Reading a designed interface: an 88-residue binder against an arginine-rich face of an OTU domain

The target is the OTU domain-containing protein from the sponge Geodia barretti, and the sequence used here may be one domain of it. Every structure and every outcome below was predicted by computer; none was measured in a laboratory.

Target sequence: MRTVLLQVQKHLLLVFQFPLCRCTVAGSACQELGLQYCTQTPVRPGGSTVPLTRPDMRSVRRVQGDGNCLFRALSYILTGSEDQHMGVRHAILDHMTNNAQYFLGHHLIGYGSIQSYIASTGMDQDRAWGTDIEMLSLAHLLQTAVFSYSQQHGQWQRYSPHDVDRQLMDDIYQRSMYLLHTGNYFNVVGSIRKN

Starting design: NKKLIKLLKKALKMLENEEDPDKILDVLEEAEEETEDNEELLIIAEEIMIDVGEIPTQVEKENPNEDRIEKARKDAIKKIKKLLKKAQ

A model of the two together, with the target as the first chain:
Amino acid sequence: MRTVLLQVQKHLLLVFQFPLCRCTVAGSACQELGLQYCTQTPVRPGGSTVPLTRPDMRSVRRVQGDGNCLFRALSYILTGSEDQHMGVRHAILDHMTNNAQYFLGHHLIGYGSIQSYIASTGMDQDRAWGTDIEMLSLAHLLQTAVFSYSQQHGQWQRYSPHDVDRQLMDDIYQRSMYLLHTGNYFNVVGSIRKN
Amino acid sequence: NKKLIKLLKKALKMLENEEDPDKILDVLEEAEEETEDNEELLIIAEEIMIDVGEIPTQVEKENPNEDRIEKARKDAIKKIKKLLKKAQ
């Protein structure tokens, strides 16, 4: 079981490093993560090397505004459909469980276990609101970054592994996921404004 | 503020007439540019564009949700009226 999960993580990272590879092998990557592939094209900001400017609000894809909106947004980015949001939620939590020493040492200081975090938050339940911890877990799982633009603060916030190799930062920007955070909601950003 | 008020009134009329949401978004994008120097106004303009963007998103689905489309239109209209009041 551990060996199979590790192979899925490695395969997924290869797929997400190359947007063209993602289009051609997206079905295989989704199957290995336990996600179903959809034909809809995931929305990403353009593969620009330009500094992160304000989101292009016309590019924003709205997801259903229930307590699953973070996971619906991430499901849309990863699979082209928001419908696999429970699979994404479970993959994120399974990753925390399988890497408990990392998460308890860096992001969940004060919890005795991942199970106590899940029990206290109900994070494994439908409609439990996702937090920055779940974004950090997905970023660690995929060895990439989640960028969330805070509308209230007018700033991009980066969620990435603590131990990310700085030499790979350019690859991270090409593979990253981009969200808009408005109040209690997350939505998908498709592009950023040209400078 | 004259240009912003004109653009918002145009977008409001287009929403009330249920015109093409892509054309409404064109007008709103121009209105957003007029709010860039005022954070409070900019946030509201951005929220309006997010609401209107729900409409083409739903229309492209196999089974569009008409209740979400109508809610998005009503929410956008409410926020445009709020933004007009603050722009005056």

The starting design was a small helical protein that laid its second and third helices across the target. The target surface there is rich in arginine: Arg54, Arg58, Arg61, Arg62 and Arg193, with Met57, Val60 and Leu180 offering greasy patches between them. Helix 2 of the binder supplied acids. Its Asp22, Asp26 and Glu29 formed salt bridges with target Arg58, while Glu32 and Glu36 reached Arg193. In helix 3, binder Glu46 paired with Arg54, touched Met57 and hydrogen-bonded to Gln151, and Asp51 paired with Arg62. Between these charges, binder Ile43, Met49 and Ile50 made the nonpolar contacts, and Ile43 also hydrogen-bonded to target Gln151 through its backbone. Thr57, near the end of helix 3, rested on Arg61. This design was the first incumbent, to be replaced only by a variant predicted to do better.

The first variant carried Asp22Glu, Glu47Arg, Asp51Glu and Ala72Ile, and its predicted binding was reduced, so the incumbent stayed. Glu22 kept the salt bridge to target Arg58 but lost the backbone hydrogen bond beside it. Glu51 only grazed Arg62, where Asp51 had formed a salt bridge, although binder Glu54 now paired with that arginine. The likely lesson is that equal charge does not guarantee equal reach, since glutamate is longer than aspartate. The four substitutions came together, so none can be blamed alone.

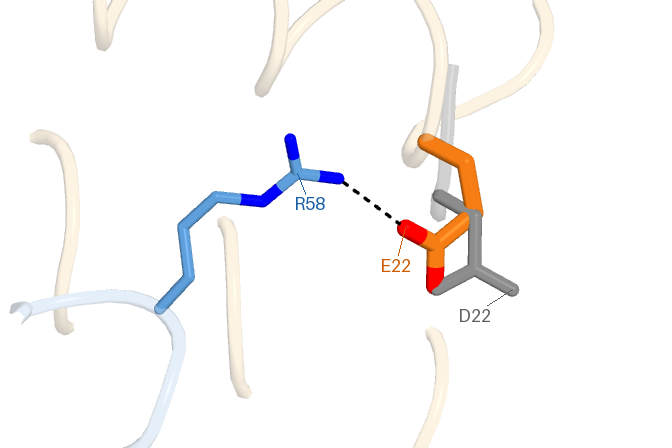
Asp22Glu beside target Arg58, with the old side chain in gray, the new one in orange and the target residue in blue. Dashes in these pictures mark polar contacts in a single prediction; the text follows the consensus of the predictions, so the two can differ.

The next variant combined Ile43Asp with Arg68Met and scored far below the incumbent, which was retained. Ile43 had rested against target Gln151 and bonded to it through its backbone; Arg68, in helix 4, had made only light contact with Val63 and Gln64. The model could not place this variant reliably, so its new contacts cannot be read. A plausible reason is that a charged aspartate is a poor replacement for a greasy isoleucine at position 43.

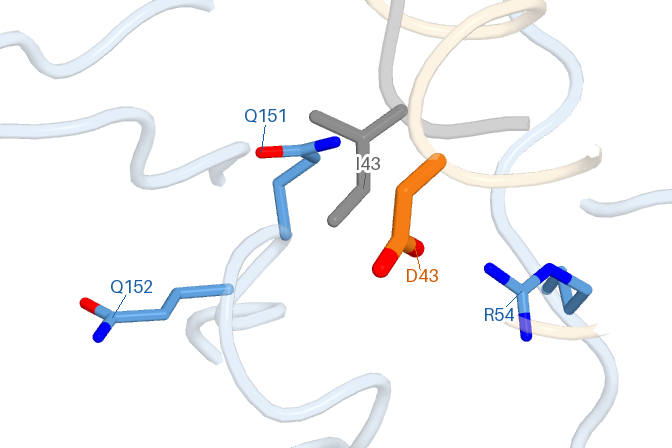
Ile43Asp near target Arg54, Gln151 and Gln152.

With Asp26Gln and Glu54Gln, predicted binding was essentially unchanged, and the incumbent was kept. Gln26 lost the salt bridge to target Arg58, as might be expected of an uncharged side chain. Gln54, in contrast, hydrogen-bonded to the backbone of Val60 and Arg62 while still lying against Arg62. The binder also shifted: Glu47 gained a salt bridge to Arg62, while Glu36 lost its bridge to Arg193 and Ile50 its contact with Leu180. Gains and losses appear to have roughly cancelled.

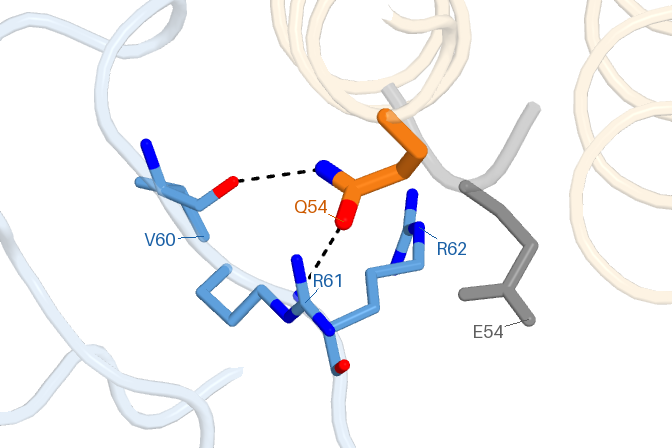
Glu54Gln near target Val60, Arg61 and Arg62.

Met49Ile, Gly53Arg, Thr57Ser and Lys61Phe were then tried together, and the predicted effect was strongly negative; the incumbent stood. Met49 had covered target Met57 and Arg58, Thr57 had touched Arg61, and Lys61, in a loop, had lightly met Glu82 of the target. Gly53 had no steady contact. No dependable placement emerged for the variant. One possible contributor is the new positive charge at position 53, on a helix facing several target arginines, but the set does not isolate it.

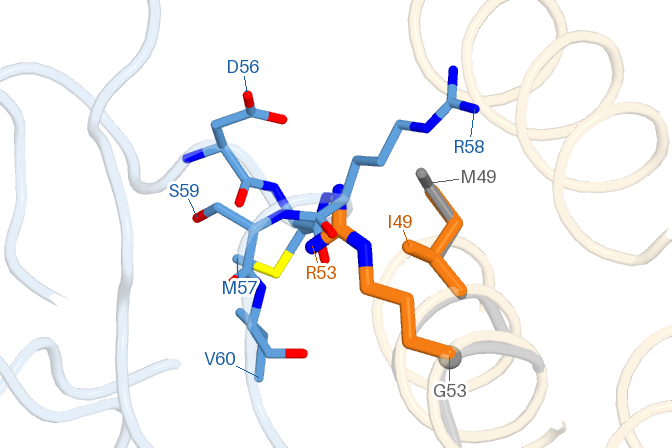
Met49Ile and Gly53Arg, laid onto the earlier design's pose, near target Asp56, Met57, Arg58, Ser59 and Val60.

A variant with Ile43Glu, Met49Ile, Lys61Glu and Arg68Ile was less likely to bind than the incumbent, by the model, and was not carried forward. Ile49 still covered target Met57 and Arg58, so the contacts at that position do not account for the drop. Glu43 stayed against Gln151, but the backbone hydrogen bond was gone. The pose moved as well, costing the Glu36 bridge to Arg193 and the contact between Ile50 and Leu180. Charge at position 43 may again have been unwelcome, though three other substitutions accompanied it.

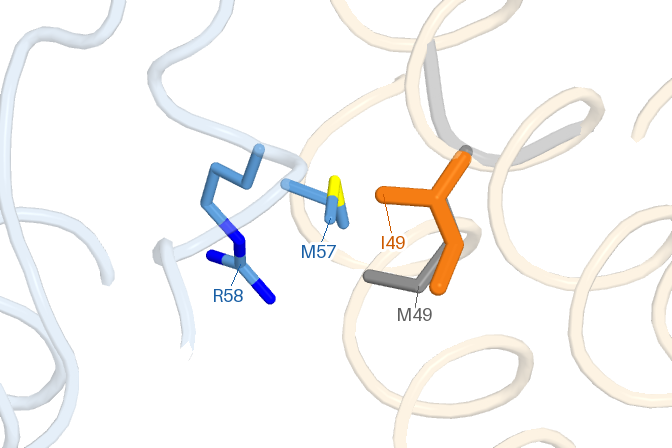
Met49Ile, with the old binder laid onto the new pose, near target Met57 and Arg58.

Glu46Phe, made alone, took computed binding down, and the incumbent remained in place. Glu46 had done three jobs: a salt bridge to target Arg54, contact with Met57 and a hydrogen bond to Gln151. The model gave no trustworthy position for the new side chain. Phenylalanine could still have met Met57, but it has neither the charge nor the polar group for the other two jobs, which probably explains the loss.

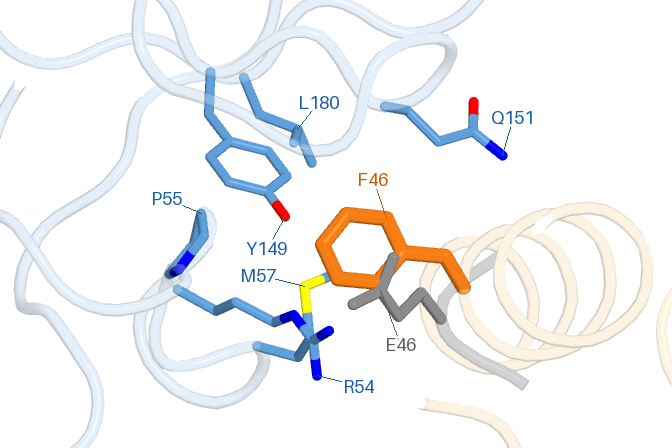
Glu46Phe near target Arg54, Pro55, Met57, Tyr149, Gln151 and Leu180.

Leu42Asp and Met49Tyr together scored far below the incumbent, which was kept. Leu42 had only brushed target Arg54, whereas Met49 had sat on Met57 and Arg58. This variant could not be placed with confidence either. Tyrosine is bulkier and more rigid than methionine and may not have fitted the same space, but the pair leaves open which substitution did the harm.

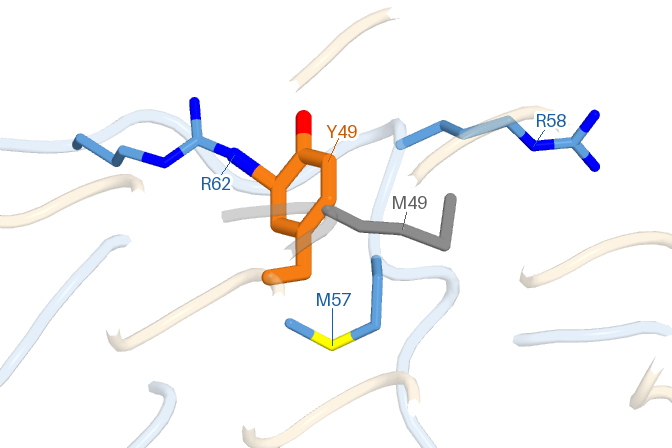
Met49Tyr near target Met57, Arg58 and Arg62.

The following variant held Asp26Glu, Ile43Asp, Ile50Phe and Thr57Glu, and its predicted binding was greatly reduced; the incumbent stayed. The four old residues had covered much of the interface: Asp26 bridged target Arg58, Ile43 met Gln151, Ile50 touched Met57, Val60, Arg62 and Leu180, and Thr57 lay on Arg61. With no reliable pose, the damage cannot be divided among them. The aspartate at position 43 is a reasonable suspect, since it once more put charge in place of a nonpolar side chain.

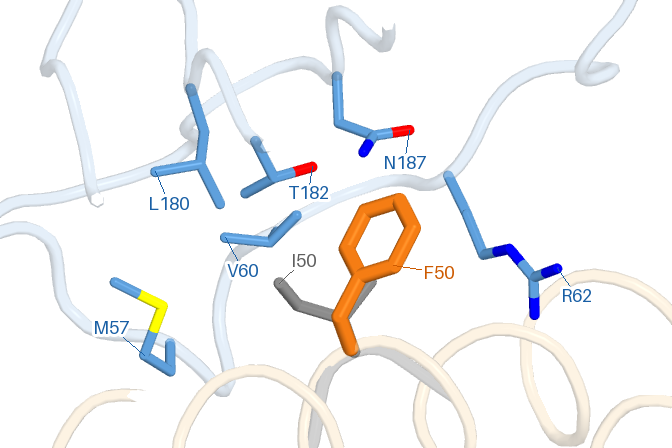
Ile50Phe, laid onto the earlier design's pose, near target Met57, Val60, Arg62, Leu180, Thr182 and Asn187.

Arg68Asn, on its own, left predicted binding about where it was, and the incumbent was retained. Arg68 had made only slight contact with target Val63 and Gln64, and Asn68 made no steady contact at all. There was probably little at this position to lose in that pose.

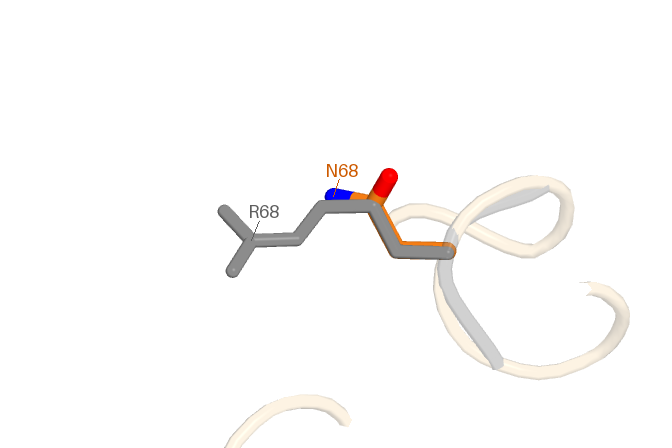
Arg68Asn, with the old binder laid onto the new pose and no target residue close enough to be drawn.

Thr57His was also tested alone, and it scored above the incumbent, so it became the new one. Thr57 had merely rested on target Arg61; His57 did so and hydrogen-bonded to it as well. Elsewhere, Glu36 switched its salt bridge from Arg193 to Arg54, Glu46 gave up its bridge to Arg54, and Ile50 lost touch with Leu180. The larger, polar histidine ring probably offered Arg61 a fuller partner than threonine could.

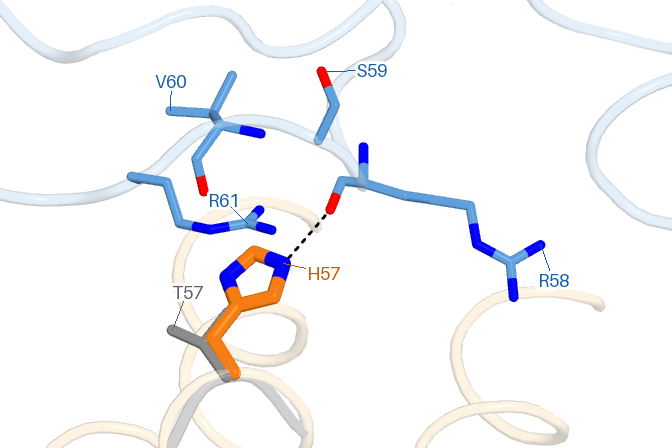
Thr57His, with the old binder laid onto the new pose, near target Arg58, Ser59, Val60 and Arg61.

On this new incumbent, Ile50Phe alone had a negative predicted effect and was dropped. Phe50 reached target Leu180 and Asn187 and kept Val60 and Arg62, but it lost Met57. Nearby, Ile43 lost its contact with Gln151 and Glu46 its hydrogen bond to the same residue, even as Glu46 regained Arg54. The bulk of phenylalanine may have disturbed its neighbors more than its added contacts repaid.

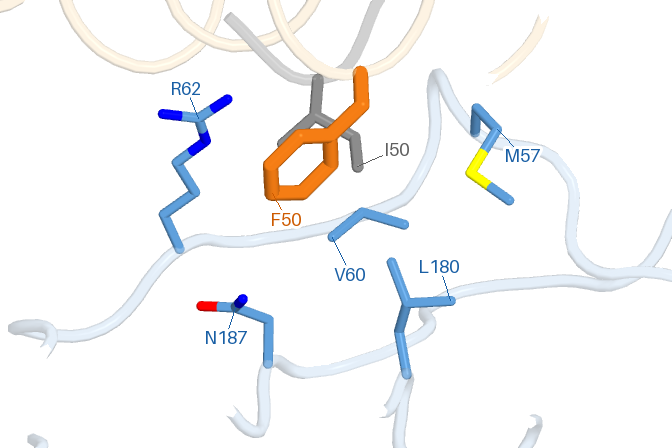
Ile50Phe near target Met57, Val60, Arg62, Leu180 and Asn187.

Asp26Glu, again a single substitution, made the design less likely to bind, by the model, and the incumbent stood. Asp26 had paired with target Arg58; Glu26 had no steady contact with the target. Glu36 gained a bridge to Arg193 and Glu46 one to Arg54, yet these did not rescue the result. Because the charge was unchanged, the extra length of glutamate is the likelier culprit.

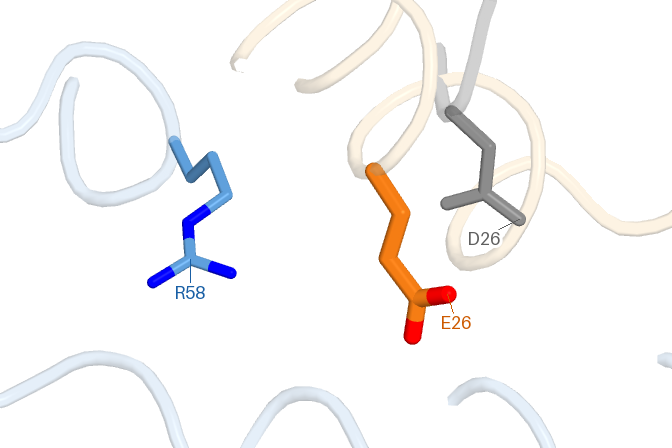
Asp26Glu near target Arg58.

Glu32Leu and Glu54Asp were combined next, and computed binding went up, making this variant the incumbent. By this stage Glu32 had only light contact with target Arg54 and Met57, and Leu32 settled against Met57. Asp54 met Arg62 more firmly than Glu54 had. Glu36 moved its salt bridge back to Arg193, Glu46 bridged Arg54 again, and Glu60 paired with Arg61. A nonpolar leucine is a natural partner for methionine, but the pair of substitutions does not show which one mattered.

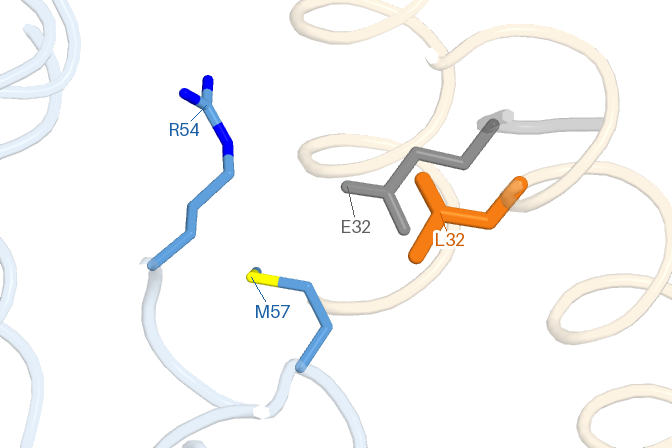
Glu32Leu near target Arg54 and Met57.

Asp26Ala with Arg68Tyr scored far below this incumbent, which was kept. Ala26 lost the salt bridge to target Arg58. Arg68, which in this pose used its side chain to hydrogen-bond to the backbone of Arg62, gave way to a tyrosine that only skimmed that residue. Asp22 also lost its backbone hydrogen bond to Arg58, and Leu32 its contact with Met57. New bonds from Asp54 to Arg62 and from His57 to the backbone of Val60 did not make up the difference. Alanine's lack of charge probably contributed, but the two substitutions were not separated.

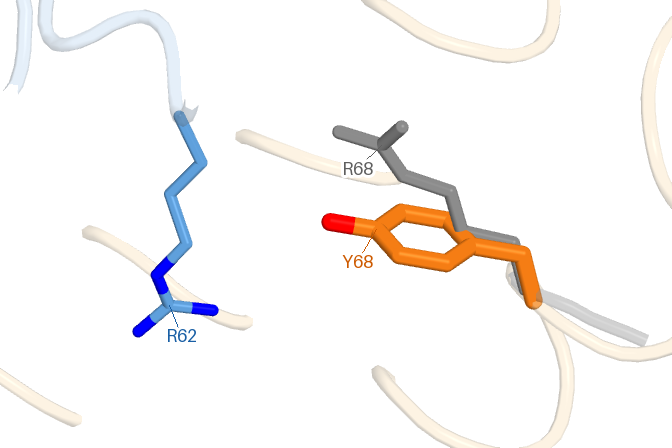
Arg68Tyr, with the old binder laid onto the new pose, near target Arg62.

Thr35Ser and Pro56Lys together improved predicted binding, and the variant became the incumbent. The contacts do not explain why. None of the four side chains, old or new, steadily touched the target, and two contacts elsewhere disappeared: Leu25 with Arg58 and Glu60 with Arg61.

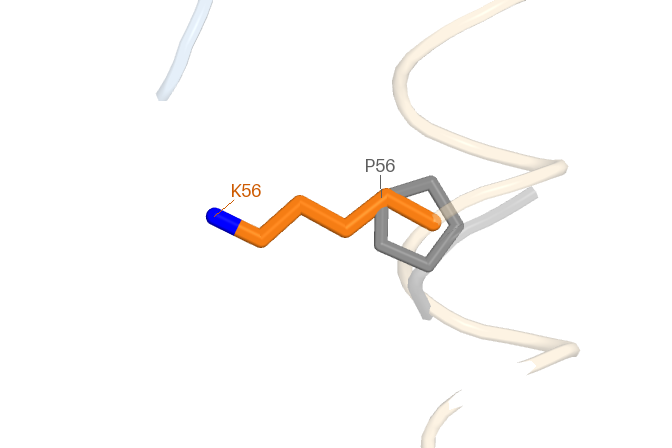
Pro56Lys, with the old binder laid onto the new pose and no target residue close enough to be drawn.

The variant with Asp26Glu, Ile50Phe, His57Glu and Arg68Ile had a strongly negative predicted effect, leaving the incumbent in place. It replaced the Asp26 bridge to target Arg58, the Ile50 contacts with Met57, Val60 and Arg62, the His57 contact with Arg61 and the Arg68 hydrogen bond to the backbone of Arg62. No new contacts could be read with confidence. Asp26Glu and Ile50Phe had each lowered the prediction alone, so their joint failure is unsurprising, though the shares of the other two remain unknown.

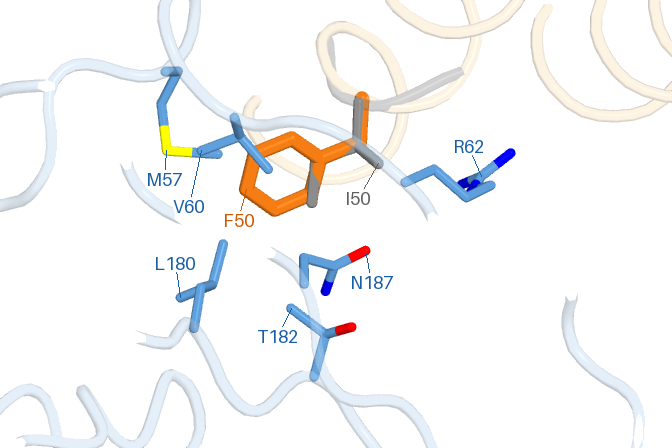
Ile50Phe, laid onto the earlier design's pose, near target Met57, Val60, Arg62, Leu180, Thr182 and Asn187.

Glu39Asp and Glu46Lys, tried as a pair, greatly reduced predicted binding, and the incumbent stayed. Both glutamates had formed salt bridges with target Arg54, and Glu46 had also touched Met57 and hydrogen-bonded to Gln151. The model found no dependable pose. Lysine at position 46 would set positive charge against Arg54, a probable source of repulsion, although Glu39Asp may have added to the loss.

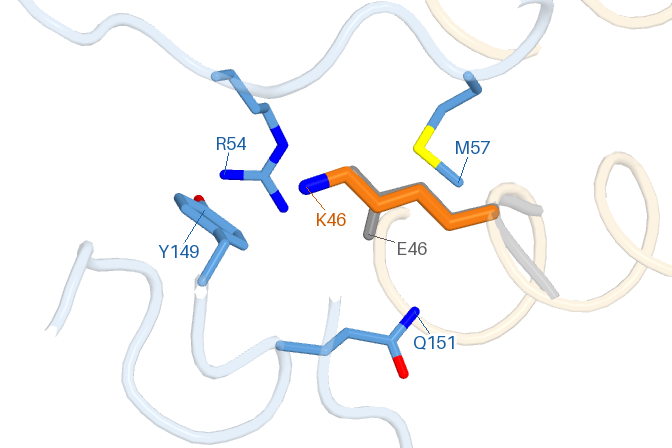
Glu46Lys, laid onto the earlier design's pose, near target Arg54, Met57, Tyr149 and Gln151.

Leu41Lys, Glu46Gln, Lys61Glu and Lys79Asn came together, and the resulting variant scored above the incumbent and replaced it. Gln46 gave up the salt bridge to target Arg54 but kept both Met57 and the hydrogen bond to Gln151. Glu39 also let go of Arg54, while Glu36 took up a bridge to it. Positions 41 and 61 had no steady target contact before or after. Lys79 had sat near Arg62, so its replacement by neutral asparagine may have eased a repulsion, but no single substitution can claim the gain.

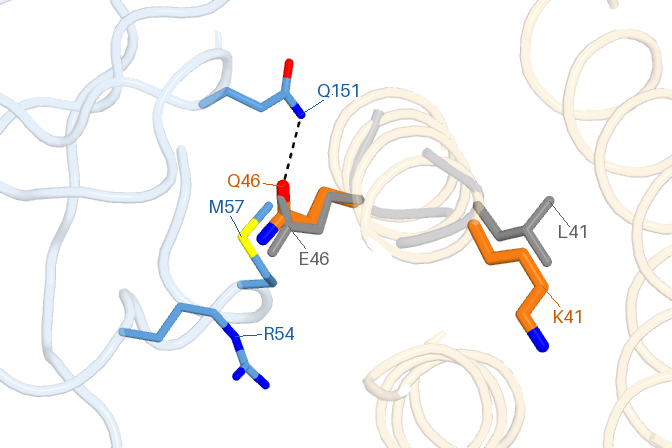
Glu46Gln and Leu41Lys near target Arg54, Met57 and Gln151.

That variant was the best design overall, and its predicted binding was far better than that of the starting design.

Final design: NKKLIKLLKKALKMLENEEDPDKILDVLEEALEESEDNEEKLIIAQEIMIDVGDIKHQVEEENPNEDRIEKARKDAIKNIKKLLKKAQ

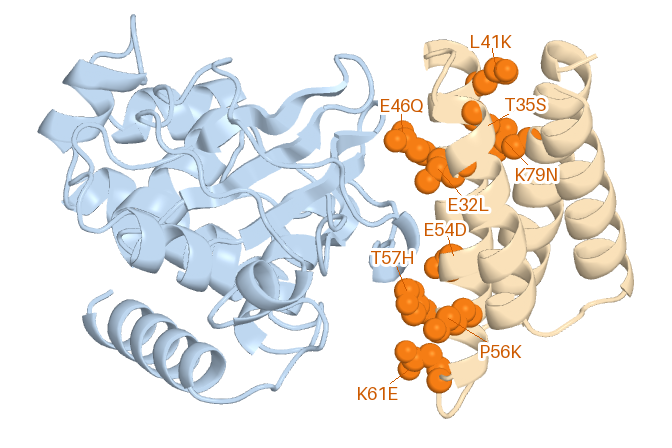
The whole final complex, with the target in pale blue, the binder in pale orange and the side chains that differ from the start as orange spheres.

Taken together, the predictions favor a binder that meets this arginine-rich face with well-placed acids and fills the gaps with fitted nonpolar side chains. On helix 2, aspartate suits position 26, facing target Arg58: glutamate alone did worse there, and alanine did far worse alongside another change. Glutamine was tolerated once, but only with a second substitution that gained hydrogen bonds. Glu36 is useful for reaching Arg54 and Arg193, and leucine at 32 fits against Met57, though its benefit was never isolated.

On helix 3, position 43 appears to want isoleucine, since every set that put an acid there lost ground. Position 50 favors isoleucine over the larger phenylalanine. Methionine at 49 is the safe choice, as the sets with isoleucine or tyrosine there all fell, without proving that position at fault. Position 46 needs a polar side chain that can hold Gln151. Glutamate and glutamine both appeared in successful designs, whereas phenylalanine failed alone and lysine failed in a pair. Histidine at 57 has the clearest support of any gain, because it was tested by itself. Aspartate at 54 belongs to an improved pair and remains a reasonable choice beside Arg62.

What to avoid, by these predictions, is added positive charge close to the target's arginines, acids in the greasy contacts, and the assumption that aspartate and glutamate are interchangeable. Position 68 asks for more caution: asparagine was harmless in the early pose, but arginine later gained a hydrogen bond there. Finally, the gain from Thr35Ser and Pro56Lys is a reminder that direct contacts do not explain every predicted improvement.